# Shaping a nanobody against a DUF3426 protein

The target is a DUF3426 domain-containing protein from unclassified Chloroflexota, possibly a single domain of it.

Target sequence: MQVFGQRSHHEPDLKYFVLPPYEIPDLIVTGGVVVENRGNAPANNVKIVLEYDDADAIKIHHLQVVSDVEYILRGGGERQSFATLRVRRLEPGKRLVIYYSGPRPIQPRVVVTNYEGAT

The site lies mostly on strands, where nonpolar V49, F82 and V111 sit among acidic E51, D53 and D54 and basic K47, R74, R86 and R109. The binder is a 117-residue nanobody, numbered sequentially rather than by an antibody scheme.

Starting nanobody: QVQLQESGGGLVQPGGSLRLSCAASGFTIRDYHMRWYRQAPGEEREFVAFIINGDDGTNYADSVKGRFTISRDNGKNTLYLQMNSLKPEDTAVYFCVADHEDFPASWGQGTQVTVSS

The two are predicted to dock like this:
Amino acid sequence: MQVFGQRSHHEPDLKYFVLPPYEIPDLIVTGGVVVENRGNAPANNVKIVLEYDDADAIKIHHLQVVSDVEYILRGGGERQSFATLRVRRLEPGKRLVIYYSGPRPIQPRVVVTNYEGAT
Amino acid sequence: QVQLQESGGGLVQPGGSLRLSCAASGFTIRDYHMRWYRQAPGEEREFVAFIINGDDGTNYADSVKGRFTISRDNGKNTLYLQMNSLKPEDTAVYFCVADHEDFPASWGQGTQVTVSS
């Protein structure tokens, strides 16, 4: 079946990028990951995993999520080397930011998935 | 009591292939984030590959992208690392790591991989 006029196709489009580190001299280094739905449909059952080296885990003092949508954060404690963020529904144009801080910069590895289910 | 047993290491020539296995017991591998790390003599441990719990989302170190593949077989409760196009700089002890939001990470004892002519 040929489909014409696909400009109105509705899909979520989850994008992320890692914020460059910001240093407050002699005090703290902050960083973050921004996750955004750049698509034109909701993203459902979103899972965001930040993974980092064990040495960096010992040095992370705080993880904070800034979001106008509801979320569940697990992991990301002082001795853990990853954090998992779950969002039931991320509407088009909505985003969240995961901030982290510690005595030195880290470079997290990020996986973002969603599950749209079958009808 | 989480237990991890790596196997499949050995001596291989440059350009060769190996498949590492990590047999897990005491937990269900699907429910854990699983990773491979490696450590060469005198070096710090280095991230190799990562597969998330419950899904097939993966990530790799830049040095192994396109050559290594992490996978798991939930039926056998076993994690794998397929290593192709091996180079001398891949020589290291490879560790399997199981990680969960509610528990400390568990490490295997490692398996030696040596890439040399």

Each step mutates the best design so far, called the template. All structures, and all verdicts on whether binding improves, worsens or holds, are computed rather than measured.

## The CDR loops on the strand face

Step 1. Binder R30 in CDR1 has no lasting contact, while I52 in CDR2 rests on target V49 and V111. What happens with R30→S and I52→L together?

Prediction: The pair is expected to reduce affinity sharply and is dropped. No reliable bound arrangement emerges. Leucine's different branching may fit the valines poorly, but neither mutation is tested alone.

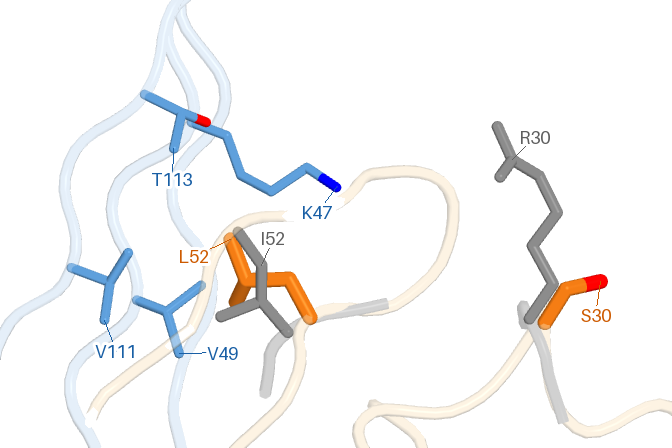
I52→L and R30→S with target K47, V49, V111 and T113; in close-ups, old side chains are gray, new ones orange and target residues blue. In every panel, a dashed line is a polar contact in that particular model; a bond that most other predictions lack is treated as absent in the text.

Step 2. Binder E101 in CDR3 lies against target R74, G75, F82 and T84, hydrogen-bonding to T84 and, through backbone, to Q80. What if E101→D is combined with I52→M at the valines?

Prediction: This is predicted to be severely damaging, so the template stays. The model cannot place the binder with confidence. Aspartate's shorter reach or methionine's flexibility could be responsible.

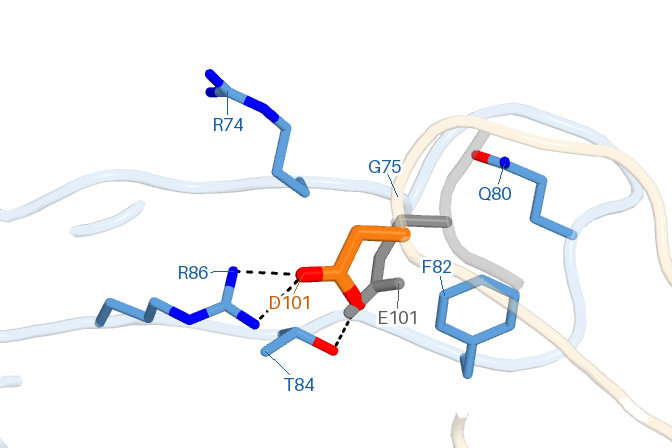
E101→D with target R74, G75, Q80, F82, T84 and R86.

Step 3. In CDR1, binder H33 touches target V49 and F82 and hydrogen-bonds to T84. How does the smaller side chain of H33→V fare?

Prediction: It is predicted to be tolerated, without displacing the template. Valine keeps only the F82 contact, while binder E101 gains a salt bridge to target R86, which may compensate.

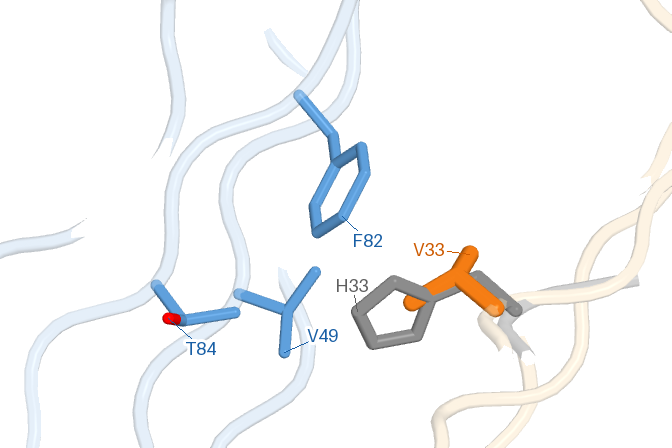
H33→V with target V49, F82 and T84.

Step 4. Binder F50 in CDR2 lies on target E51 and V111. What comes of F50→R together with H33→F beside V49, F82 and T84?

Prediction: The combination is expected to hurt badly and is discarded. No dependable complex is modelled. Arginine might be repelled by nearby target R109, and phenylalanine might crowd position 33.

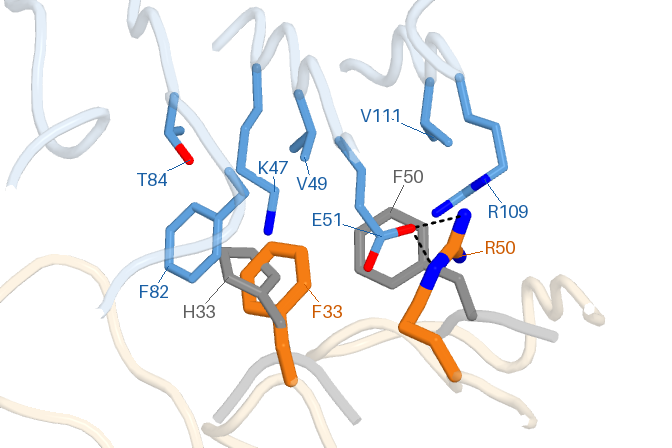
F50→R and H33→F with target V49, E51, F82, T84, R109 and V111.

## The margins of the interface

Step 5. Binder A105 in CDR3 makes no persistent contact. Does adding a hydroxyl with A105→S matter?

Prediction: The mutation is predicted to be advantageous, and S105 enters the template. Serine has no stable partner here either. Binder framework residue Y37 gains a hydrogen bond to target R109, while E101 loses hold of T84, so the benefit may be indirect.

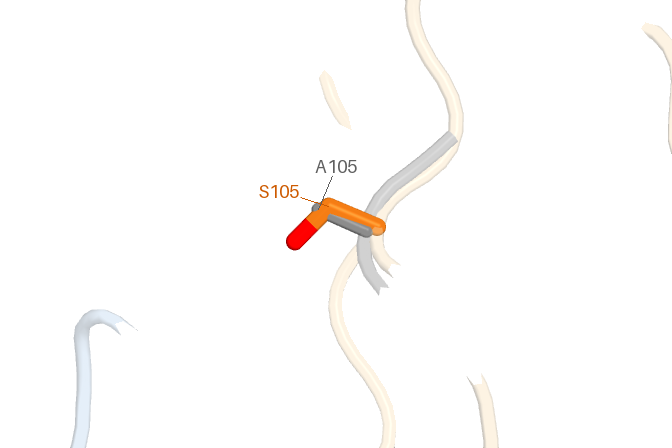
A105→S, with no target residue near enough to draw.

Step 6. Binder F103, also in CDR3, has no regular partner on the target. What does removing its ring with F103→S do?

Prediction: Affinity is expected to stay about level, and the template keeps F103. Serine only grazes target Q80, so little seems gained or lost.

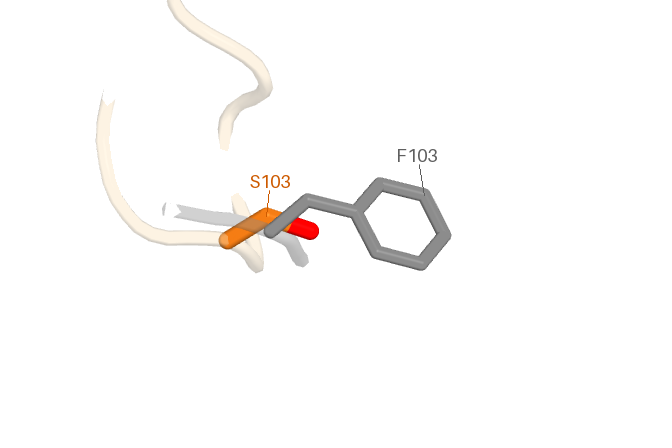
F103→S, with no target residue close enough to show.

Step 7. Binder T58 in CDR2 just brushes target V111. What about introducing a charge with T58→E?

Prediction: The change is predicted to be tolerated but is not adopted. Glutamate makes the same glancing contact, suggesting a peripheral position.

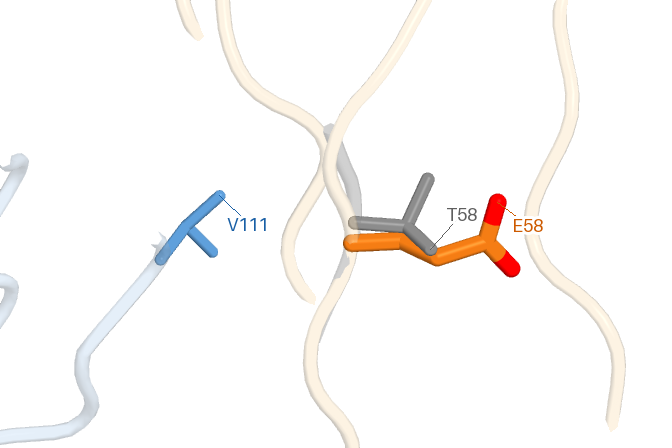
T58→E with target V111.

## Around target E51 and F82

Step 8. Binder H33 still touches target V49 and F82 and bonds to T84. What does H33→F do alone?

Prediction: It is expected to reduce affinity, so histidine stays. Phenylalanine touches V49 and F82 but cannot bond to T84, and binder F50 loses a contact with V49. Since valine also gives up that bond and is tolerated, bulk is the likelier problem.

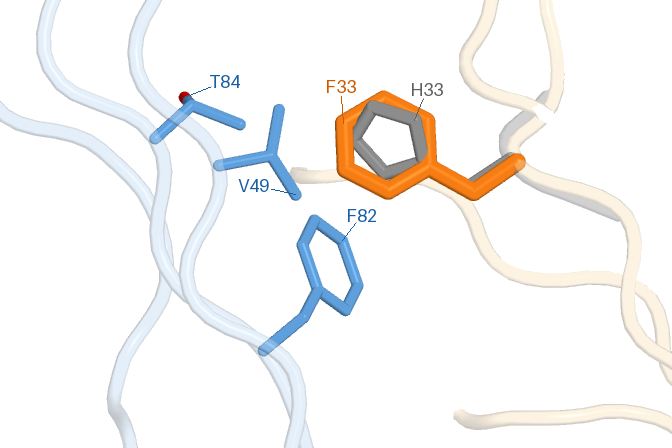
H33→F with target V49, F82 and T84.

Step 9. In this template, binder F50 covers target V49, E51 and V111, and D99 in CDR3 leans on F82. What follows from F50→Y with D99→N?

Prediction: Together they are expected to enhance affinity, and both are carried forward. Y50 contacts E51, F82, R109 and V111 and hydrogen-bonds to the backbone of R109. N99 keeps F82 and bonds to S81. Tyrosine plausibly adds a polar anchor, while asparagine removes a charge beside an aromatic ring, but the credit cannot be divided.

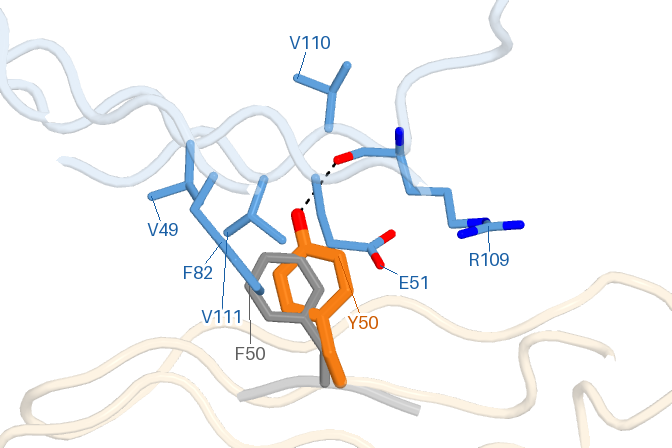
F50→Y with target V49, E51, F82, R109, V110 and V111.

Step 10. Binder R35 in CDR1 forms salt bridges with target E51 and D54, hydrogen-bonds to S81 and the backbone of Y52, and touches F82. What if R35→E reverses its charge?

Prediction: The reversal is predicted to be damaging, and arginine remains. Glutamate still touches E51 and F82, but the salt bridges and hydrogen bonds are gone. Its negative charge now sits beside E51, where repulsion probably adds to the cost.

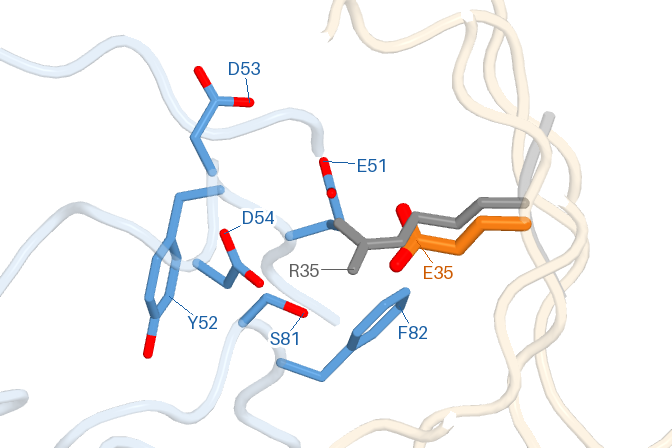
R35→E with target E51, Y52, D53, D54, S81 and F82.

Step 11. Binder N99 bonds to target S81 and rests against F82. How does the nonpolar side chain of N99→L fare?

Prediction: A large drop in affinity is expected, so the mutation is set aside. Leucine retains F82 but loses S81. Binder Y37 also loses its bonds to target E51 and D53, and binder R35 ends up near the like charge of target R109. Leucine seems to unsettle the surrounding polar network.

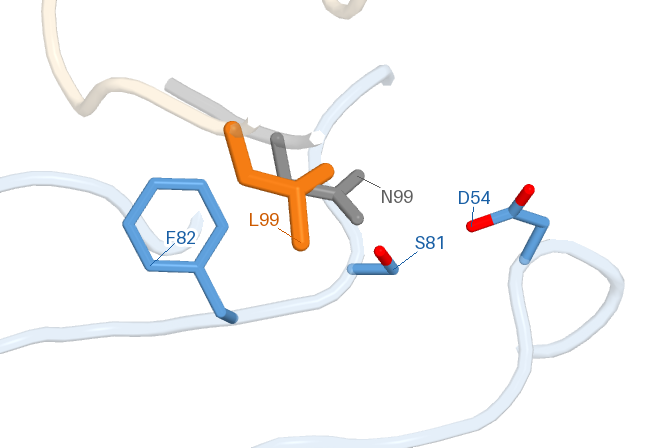
N99→L with target D54, S81 and F82.

## CDR3 near target R74 and Q80

Step 12. Binder D102 makes a salt bridge with target R74. What happens when D102→Y offers a ring instead?

Prediction: This is expected to hurt, and aspartate is retained. Tyrosine lies against R74, but that contact apparently cannot replace the charge pairing.

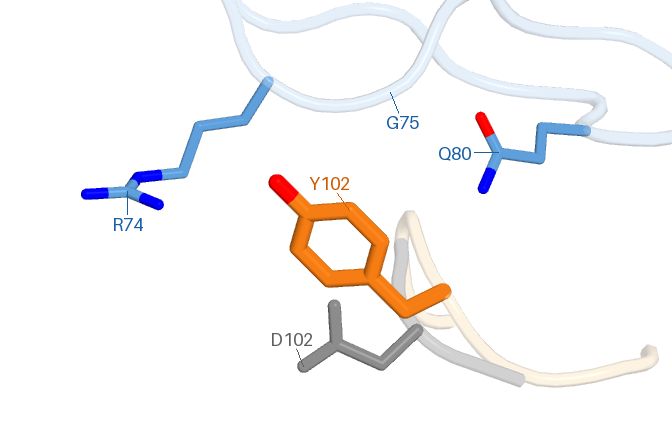
D102→Y with target R74, G75 and Q80.

Step 13. Binder H100 makes only faint contact with target R74. What does H100→E do?

Prediction: It is predicted to be tolerated, leaving the template as it is. Glutamate forms a salt bridge with R74, while binder E101 gains contact with F82 and loses its backbone bond to Q80. These shifts may cancel, or R74 may already be well served by binder D102.

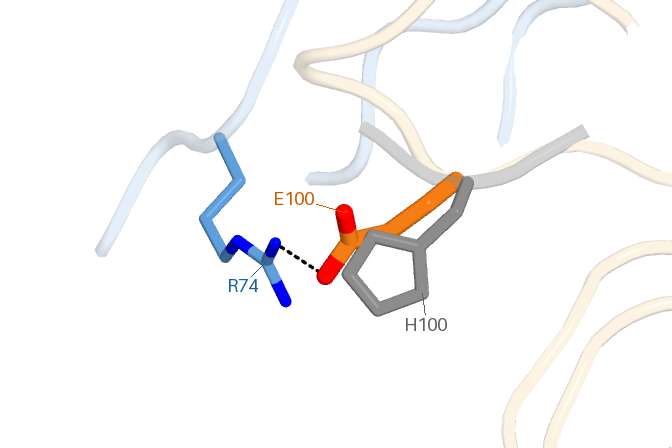
H100→E with target R74.

Step 14. Binder F103 still lacks a steady contact, but the template now contains Y50 and N99. How does F103→S fare in this setting?

Prediction: Here it is expected to help, and S103 joins the template. Serine again only skims Q80. Binder H33 regains its bond to target T84 and Y50 gains contact with V49, although R35 loses S81 and E101 loses G75. The local contacts do not explain the difference from step 6, but a mutation's effect can depend on the surrounding sequence.

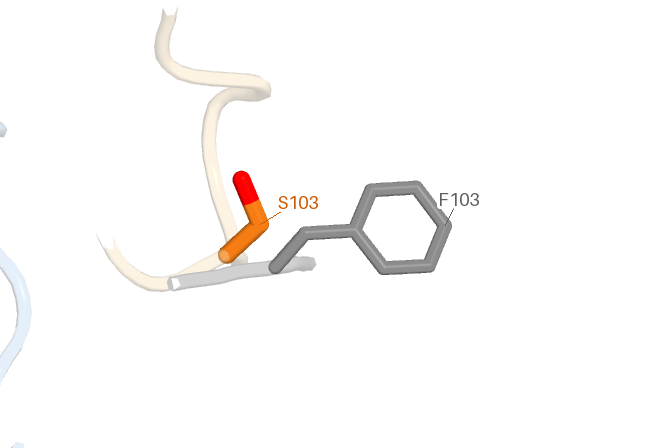
F103→S, with no target residue within drawing range.

## CDR2 and CDR3 across the site

Step 15. Binder I52 sits on target V49 and V111, and S105 now hydrogen-bonds to D54. What is the result of I52→G with S105→K?

Prediction: The pair is predicted to be damaging, and neither is kept. Lysine forms salt bridges with E51 and D54, but glycine leaves the valines and scarcely reaches K47. Binder H33 also loses V49 and T84. Lost nonpolar packing may outweigh the new charge pairs, though the mutations are not separated.

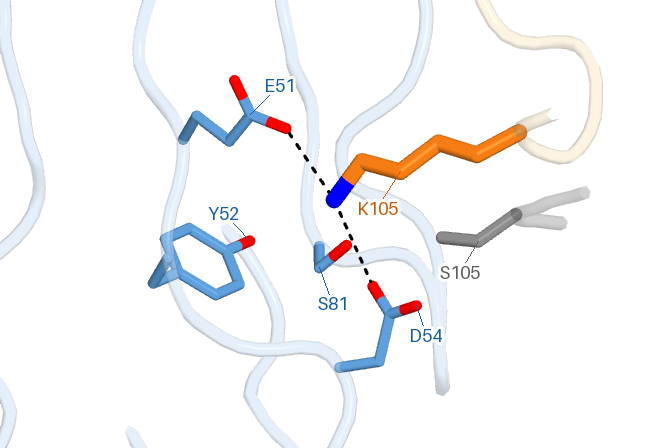
S105→K with target E51, Y52, D54 and S81.

Step 16. Binder N59 in CDR2 touches target R109 and bonds to the backbone of V110, while N99 rests on F82. What do N59→R and N99→E do together?

Prediction: They are expected to reduce affinity, so the template stands. R59 keeps the old contacts and adds V111 and a bond to Y16. E99 spreads over Q80, S81 and F82, bonding to the backbone of the latter two. Yet binder R35 loses its links to target Y52 and D54, and Y37 its bond to E51. The longer side chains may gain contacts at the expense of more valuable ones.

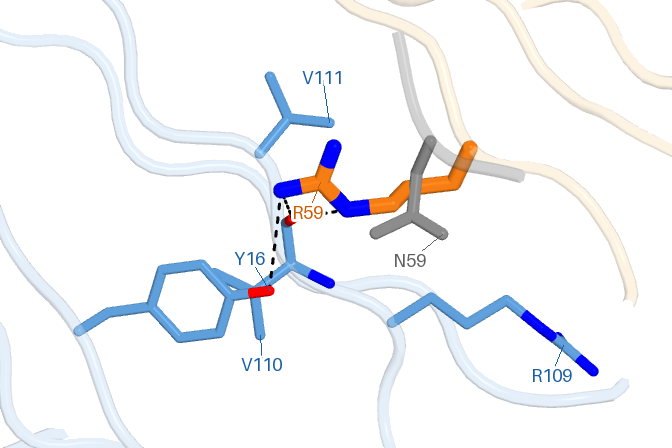
N59→R with target Y16, R109, V110 and V111.

## What the target asks of a binder

The best design overall carries F50→Y, D99→N, F103→S and A105→S. It is predicted to bind far better than the starting nanobody, with a confidently modelled interface.

Final nanobody: QVQLQESGGGLVQPGGSLRLSCAASGFTIRDYHMRWYRQAPGEEREFVAYIINGDDGTNYADSVKGRFTISRDNGKNTLYLQMNSLKPEDTAVYFCVANHEDSPSSWGQGTQVTVSS

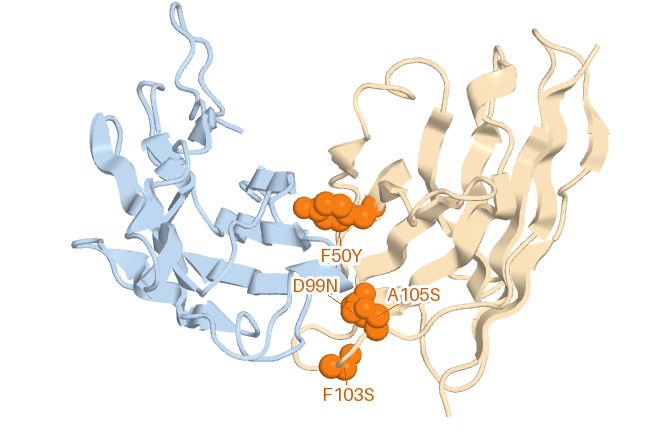
The final complex, with the target pale blue, the binder pale orange and side chains that differ from the start as orange spheres.

The predictions favor nonpolar cover for target V49, F82 and V111. Binder Y50 supplies this while bonding to the target's backbone, supported by I52 and a modestly sized residue such as histidine at 33. Every design replacing I52 fares worse, though always with a second mutation.

Around that patch, they favor matched polar groups. Binder R35 pairs with target E51 and D54, with Y37, S105 and W107 adding hydrogen bonds to the acidic cluster. Binder E101 and D102 suit the basic region around target R74 and R86, and N53 and D55 engage K47. Small polar side chains are preferred at binder 99 and 105, and at 103 once Y50 and N99 are present.

The predictions argue against an acid at binder 35, phenylalanine at 33, leucine at 99 and tyrosine at 102, and against adding contacts that disturb the network around R35 and Y37.